Single substitutions in a minibinder against ribonuclease VapC

The target was ribonuclease VapC from Hyphomicrobiales: MTVRCFVDTNVLIHLHDRSEAQKRALTKHSLRSIRRNGELVVSPQVVSEFYALAAERFPYTPRETVRDFLRDLLPACRSEGMGELLATAWRLEDRYRLSPWDCLMAAAAVCADCRLLVTEALPDGSEVDRTRVVNPFLTDIETVFAGLKERG

The starting design was a minibinder of 68 residues: FSGKLTKEDHAEIEMLKDDGNFFYDMAKDMLDEFLESGKGPPEFIAHLRRHLKKIEATLAELDEIQKN

Predicted starting complex, target first:
Amino acid sequence: MTVRCFVDTNVLIHLHDRSEAQKRALTKHSLRSIRRNGELVVSPQVVSEFYALAAERFPYTPRETVRDFLRDLLPACRSEGMGELLATAWRLEDRYRLSPWDCLMAAAAVCADCRLLVTEALPDGSEVDRTRVVNPFLTDIETVFAGLKERG
Amino acid sequence: FSGKLTKEDHAEIEMLKDDGNFFYDMAKDMLDEFLESGKGPPEFIAHLRRHLKKIEATLAELDEIQKN
């Protein structure tokens, strides 16, 4: 059984942010843990937002370096029909009182059957449907994986 | 002579090497998953193999800079 972990743009972007050394290290640690214990998931929105944001915030990083990183991520990119995504997003918005951007992110994770949603945007440890939110800057995701194994 | 490397230069090179190793491991894991599943599109497998070689070459160049 593979634990799918959706990773938000604003977590991934720290991989390129030298001014935030601790967050960068924690992001690398968390992604390594996901690769060992589960499956990394992103969405087309995460990919496109990452590209635009990296180009804007890190203009001295060669464009091709960012493109190579995103090409490497394509195996992890899951998409669903826009109708299913929106229906899920609006249900989550109503049930959990999420902002419009947060409900779209959470819907992408829920539609991809992710057990974990890795983000700073939602409260650490909260749940959206069957998806648990992990803020990797507050909770070591390795401990979350250990808890899932004990529950069985 | 590469004797002009400062302590700041060495720290920067170590950061670049750590990044290179991280991205290598990530790309390697994705390649291994495609190969194990048998479902990897050939163009993605070819990209991952090329990118891994590129990262290896960059890491080797960084090692040479620090040794000299």
């Amino acid at each position: 059984m593979t634990v799918r972990c959706f990773v938000d743009t604003n977590v991934l972007i720290h991989l390129h942010d030298r001014s935030e050394a601790q967050k960068r290290a924690l992001t690398k640690h968390s992604l390594r843990s996901i690769r060992r214990n589960g499956e990394l998931v992103v969405s087309p929105q995460v990919v496109s937002e990452f590209y635009a944001l990296a180009a804007e915030r890190f203009p001295y990083t060669p464009r091709e370096t960012v493109r190579d990183f995103l090409r490497d991520l394509l195996p992890a990119c899951r998409s669903e029909g826009m109708g299913e995504l929106l229906a899920t997003a609006w249900r989550l918005e109503d049930r959990y009182r999420l902002s419009p951007w947060d409900c779209l992110m959470a819907a992408a994770a829920v539609c991809a059957d992710c057990r974990l949603l890795v983000t700073e945007a939602l409260p650490d440890g909260s749940e959206v449907d069957r998806t648990r939110v992990v803020n990797p800057f507050l909770t070591d995701i390795e401990t979350v994986f250990a808890g899932l194994k004990e529950r069985g | 002579f590469s004797g002009k490397l400062t302590k700041e230069d060495h720290a920067e090179i170590e950061m670049l090497k750590d990044d290179g190793n991280f991205f290598y491991d990530m790309a390697k894991d994705m390649l291994d998953e495609f190969l194990e599943s048998g479902k990897g599109p050939p163009e993605f497998i070819a990209h991952l193999r090329r990118h891994l070689k590129k990262i290896e070459a960059t890491l080797a160049e960084l090692d040479e800079i620090q040794k000299n």

The site on VapC was mostly helical. One part was basic, with Arg18 in a loop and Arg24, Lys28, Arg32 and Arg35 following it. Another part carried the acidic Glu64, Asp68 and Asp72, along with Arg71. Leu15, Leu31, Leu40, Phe69, Leu73 and Pro75 supplied nonpolar surface.

All structures and binding effects described here were computed, and none was measured. Each step made one substitution in the current lead, meaning the best design up to that point. At first this was the starting design, which could not be placed on the target with confidence.

Step 1. Changing His47 to Glu, in the binder's second helix, left predicted binding about the same. The substitution put a negative charge in place of a mostly neutral ring, but neither version had a reliable position on VapC, so there were no contacts to compare. The starting design remained the current lead.

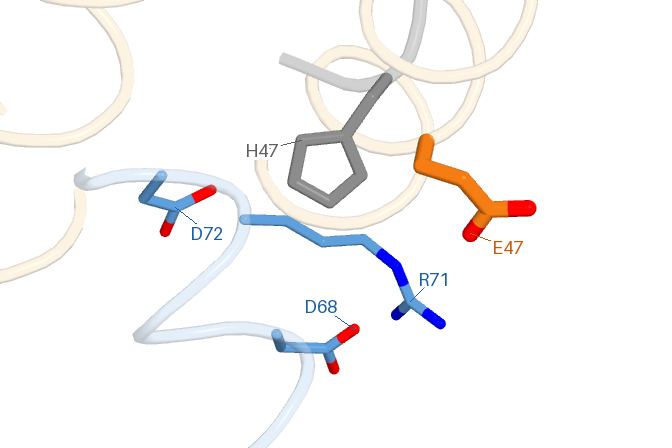
His47 to Glu in the binder, with the old side chain in gray, the new one in orange, and target residues Asp68, Arg71 and Asp72 in blue. The close-ups each come from a single predicted structure, whose polar contacts are dashed; a bond that most other predictions lack is treated as absent in the text.

Step 2. Ala27 to Tyr, in the binder's first helix, was predicted to diminish binding. A bulky ring may have been hard to fit where there had been only a methyl group, although the placement of both designs was too uncertain to show this. Alanine was kept.

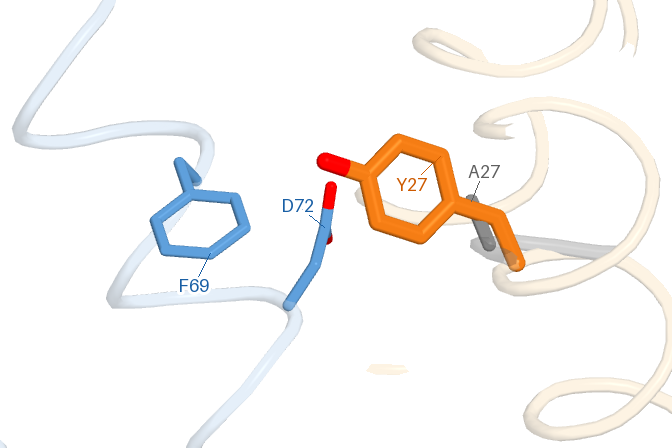
Binder Ala27 to Tyr, with target Phe69 and Asp72.

Step 3. Lys54 to Met, in the second helix, had an essentially neutral predicted effect. The binder lost a positive charge while keeping a long, flexible side chain, and how it sat on the target remained unresolved. The substitution was not carried forward.

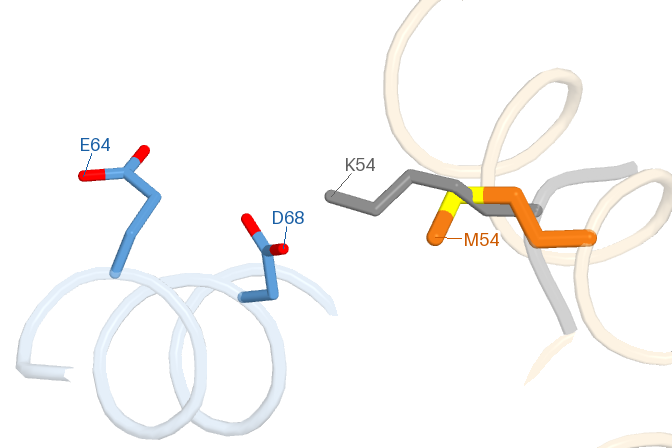
Binder Lys54 to Met, with target Glu64 and Asp68.

Step 4. With binder Ala27 changed to Pro, the modelled interaction was neither clearly stronger nor weaker. Proline usually disrupts a helix, and a tie between two poorly placed designs was little evidence that it suited this one. The current lead was unchanged.

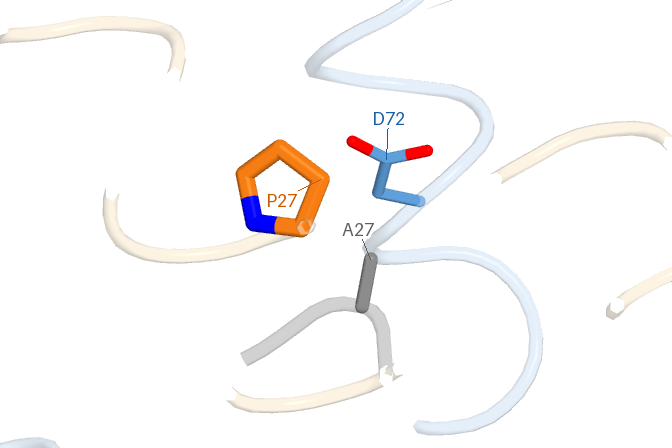
Binder Ala27 to Pro, with target Asp72.

Step 5. For Phe22 to Asp, in the binder's first helix, the predicted effect was negative. A large hydrophobic ring gave way to a short, charged group that is costly to bury. The loss of nonpolar surface was a plausible cause, but no dependable contacts were available to confirm it, and the variant was dropped.

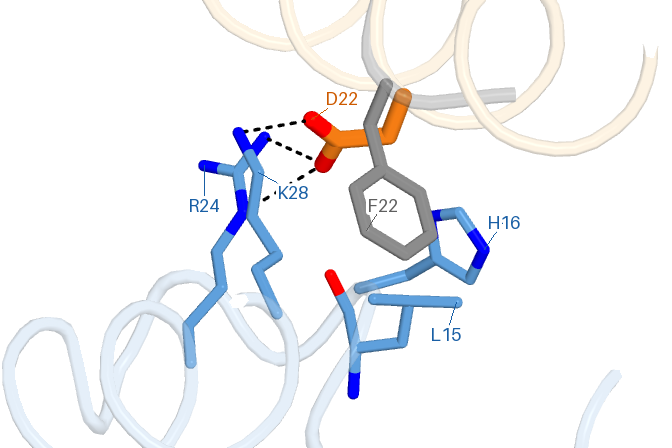
Phe22 to Asp, with the old binder laid onto the new pose and target Leu15, His16, Arg24 and Lys28 drawn.

Step 6. Changing binder Phe22 to Thr made the modelled interaction weaker. Again the complex was too uncertain to interpret in detail. Since threonine is uncharged, the two results at this position together suggested that removing the ring was a cost in itself. Phenylalanine stayed.

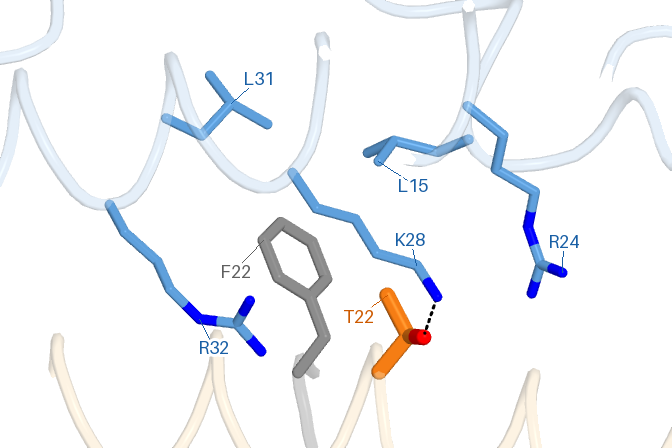
Binder Phe22 to Thr, with target Leu15, Arg24, Lys28, Leu31 and Arg32.

Step 7. Asp29 to Ser, in the first helix, was predicted to boost binding greatly. For the first time the binder took up a well-defined position, in which Ser29 was hydrogen bonded to target Arg35, including through a backbone bond. Aspartate might have seemed the natural partner for arginine, but a small, neutral hydroxyl apparently fitted better. Without a trustworthy model of the Asp29 complex, the reason stayed open. This variant became the current lead.

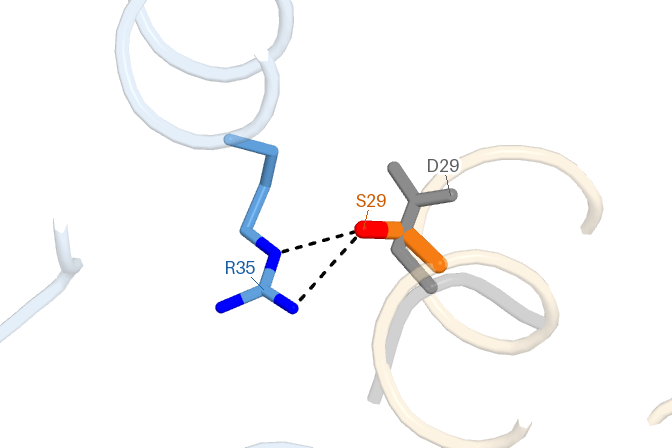
Binder Asp29 to Ser, with target Arg35.

Step 8. Binder Phe22 to Arg had a strongly negative predicted effect. In the current lead, the ring rested against target Leu15, Lys28, Leu31 and Arg32, where two leucines and the carbon stems of two basic side chains offered a nonpolar surface. With arginine, the binder no longer had a convincing placement. The substitution probably both removed that packing and brought a positive charge into a positive neighbourhood. It was discarded.

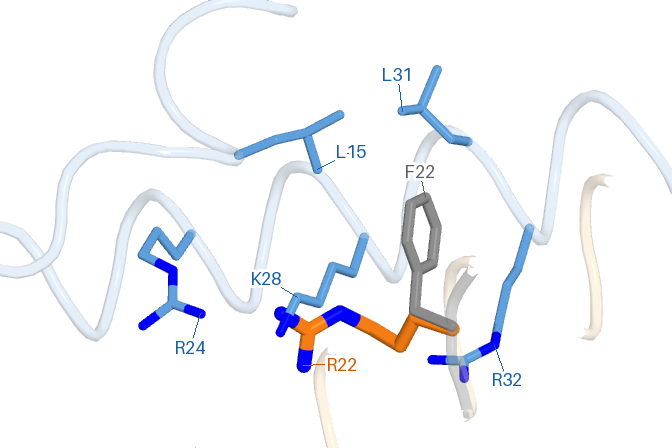
Binder Phe22 to Arg, with the variant laid onto the earlier design's pose and target Leu15, Arg24, Lys28, Leu31 and Arg32 drawn.

Step 9. When Met26 in the binder's first helix was changed to Phe, the modelled interaction got stronger. Methionine had touched target Leu31 and Arg35. Phenylalanine gave up Leu31, kept Arg35, and reached Leu40, Phe69, Asp72 and Leu73. Elsewhere, binder Met30 came to lie against target Pro75, and binder His51 against target Asp72. The broad, rigid ring seemed to fill the largely hydrophobic space between the basic and acidic parts of the site more completely. Phe26 joined Ser29 in the current lead.

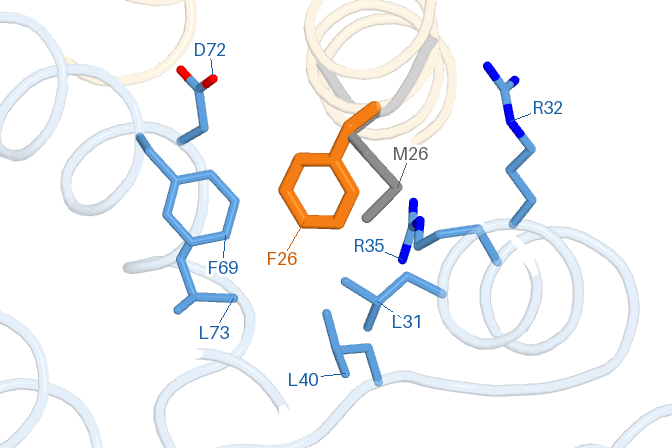
Binder Met26 to Phe, with target Leu31, Arg32, Arg35, Leu40, Phe69, Asp72 and Leu73.

Step 10. Binder Phe22 to Leu was predicted to diminish binding sharply. The ring had still been seated on target Leu15, Lys28, Leu31 and Arg32, whereas the leucine variant could not be positioned reliably. Hydrophobic character alone was evidently insufficient. As Asp, Thr, Arg and Leu had all fared worse than Phe, the size and flat shape of the ring were likely what this surface needed. The current lead kept Phe22.

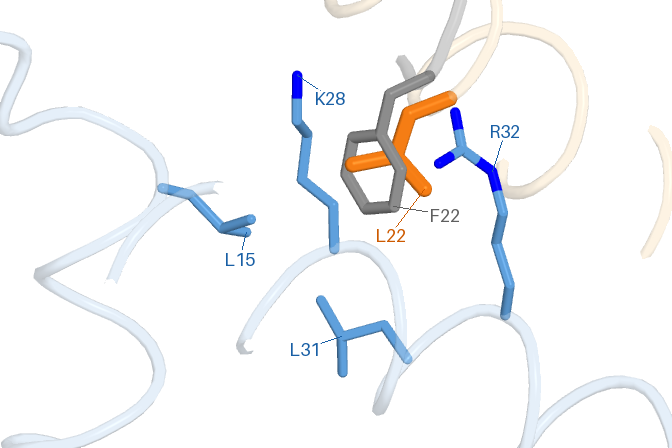
Binder Phe22 to Leu, with target Leu15, Lys28, Leu31 and Arg32.

Step 11. Leu48 to Lys, in the binder's second helix, made the modelled interaction much weaker. Leucine had lain against target Asp72, and lysine formed a salt bridge with it instead. That looked favorable locally, but other contacts shifted. Target Arg32 exchanged its salt bridge with binder Asp25 for one with binder Asp18, binder Ser29 lost its backbone hydrogen bond to target Arg35, and binder Phe44 came away from target Pro75. The new charge pair may have come at the price of a poorer fit along both helices. Leucine was retained.

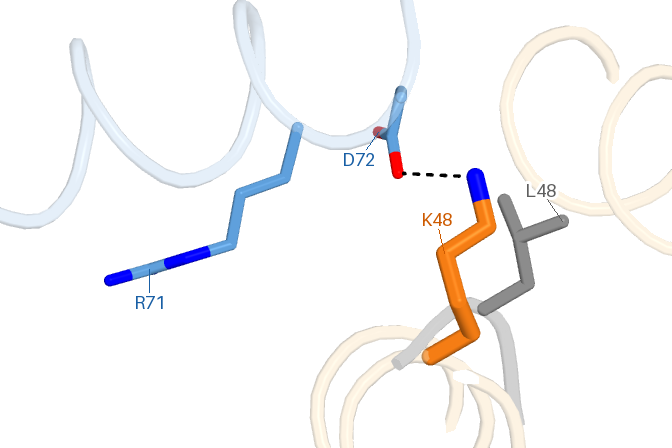
Binder Leu48 to Lys, with target Arg71 and Asp72.

Step 12. For His51 to Glu, one turn further along the same binder helix, the predicted effect was large and negative. Histidine had fitted against target Asp68 and Asp72 and made a hydrogen bond to Asp72. Glutamate lost these contacts and placed a negative charge close to both aspartates, so repulsion was the likely explanation. The variant was set aside.

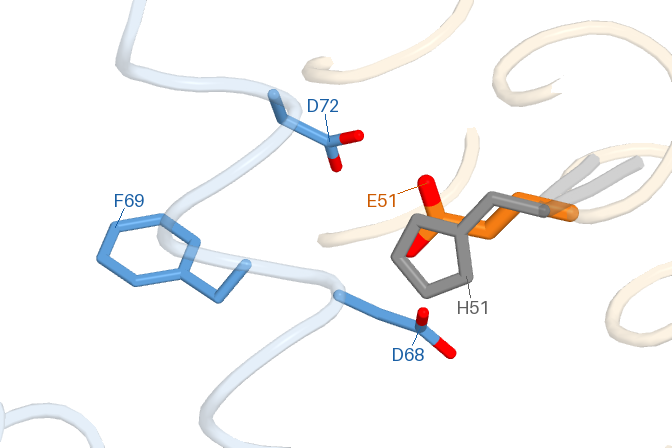
Binder His51 to Glu, with target Asp68, Phe69 and Asp72.

Step 13. Asp19 to Glu, in the binder's first helix, was predicted to diminish binding. Aspartate had formed salt bridges with both Arg24 and Lys28 of the target, while glutamate held only Arg24. The bridge from binder Asp25 to target Arg32 also disappeared. Because the charge was the same, the extra methylene group presumably put the carboxylate out of position for sharing between two partners. Asp19 stayed in the current lead.

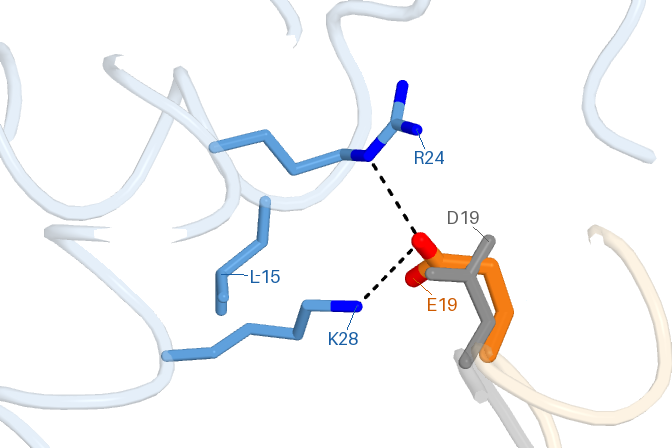
Binder Asp19 to Glu, with target Leu15, Arg24 and Lys28.

Step 14. On changing binder His51 to Asn, the modelled interaction got weaker. Asparagine preserved the contact with target Asp68 and the hydrogen bond to Asp72, but lacked histidine's close packing against Asp72. The penalty was smaller than with glutamate, which suggested that the ring's packing mattered and that a negative charge added a further cost. Histidine was kept.

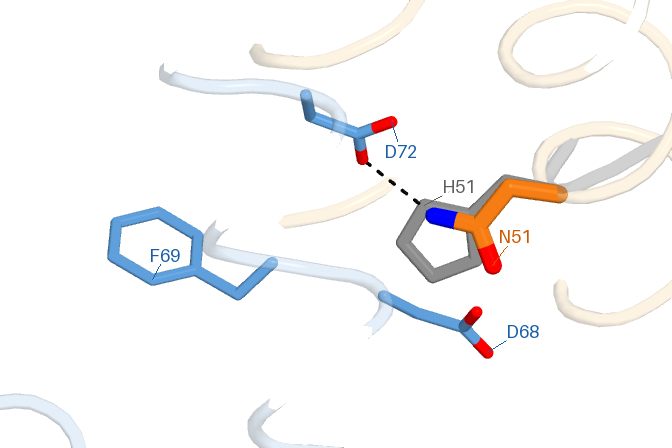
Binder His51 to Asn, with target Asp68, Phe69 and Asp72.

Step 15. Met15 to Trp, in the binder's first helix, made no appreciable difference to predicted binding. Both side chains leaned on target Arg18 and Arg24. Tryptophan can stack against arginine, but its larger ring found no new partners here, which may be why the added bulk brought no benefit. The current lead stayed as it was.

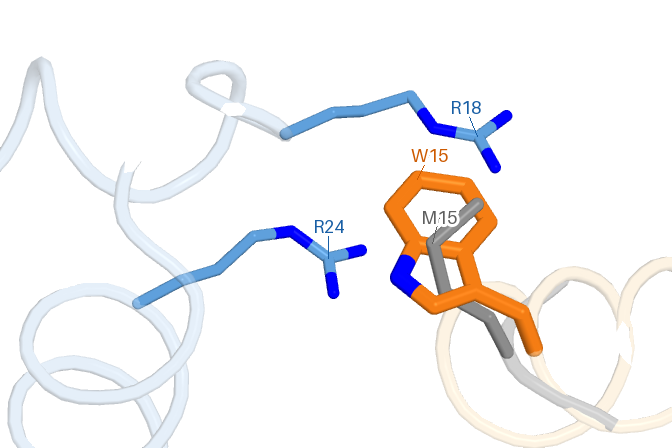
Binder Met15 to Trp, with target Arg18 and Arg24.

Step 16. Phe44 to Gln, in the binder's second helix, had a positive predicted effect. Phenylalanine had rested on target Leu74 and Pro75. Glutamine gave up Leu74, stayed against Pro75 and added a hydrogen bond to the backbone of target Arg71, while binder His47 lost its hydrogen bond to the backbone of target Asp68. An amide able both to pack and to bond with the main chain appeared to suit this spot better than a purely nonpolar ring. The substitution was carried forward.

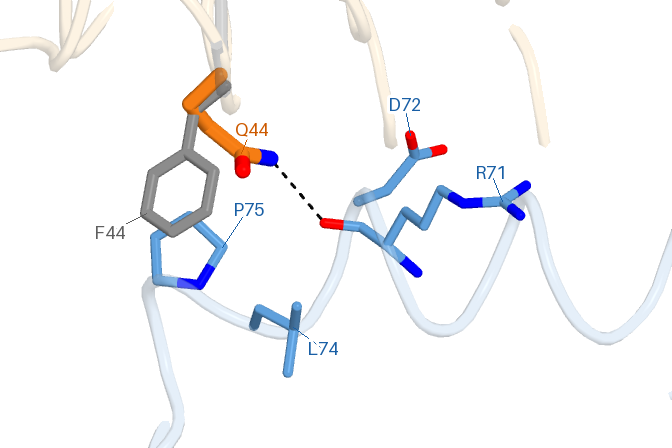
Binder Phe44 to Gln, with target Arg71, Asp72, Leu74 and Pro75.

The best design overall combined Asp29 to Ser, Met26 to Phe and Phe44 to Gln. Its interface was modelled with confidence, and its predicted binding was far stronger than that of the starting design.

Its sequence was: FSGKLTKEDHAEIEMLKDDGNFFYDFAKSMLDEFLESGKGPPEQIAHLRRHLKKIEATLAELDEIQKN

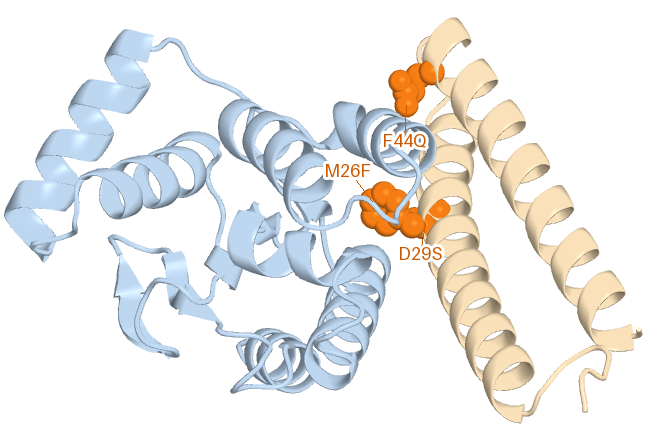
The whole final complex, with the target in pale blue, the binder in pale orange and the side chains that differ from the start as orange spheres.

The predictions for VapC favored an aromatic core on the binder's first helix. Phe22 covered target Leu15 and Leu31 and outperformed every replacement tried, and Phe26 reached target Leu40, Phe69 and Leu73. Polar contacts flanked this core, with a small, neutral Ser29 preferred at target Arg35 and a short, acidic Asp19 between target Arg24 and Lys28. Binder Phe23 added packing, and binder Glu12, Asp18, Asp25 and Glu33 formed salt bridges with the target's basic residues, although these positions were not varied.

On the second helix, the predictions favored side chains with little or no charge at three positions: Gln44 bonding to the target backbone, nonpolar Leu48 against target Asp72, and His51 both packing and hydrogen bonding at the target's aspartate pair. Binder His47 and Lys54 also met this acidic patch in the final model, but they were varied only while the binder's placement was uncertain, so their preferences remained unsettled. Extra bulk at position 15 brought no predicted gain. The changes to avoid, by these predictions, were removing the ring at 22 or 51, lengthening the acid at 19, and placing tyrosine at 27, aspartate at 29, glutamate at 51 or lysine at 48, even though that lysine made a salt bridge.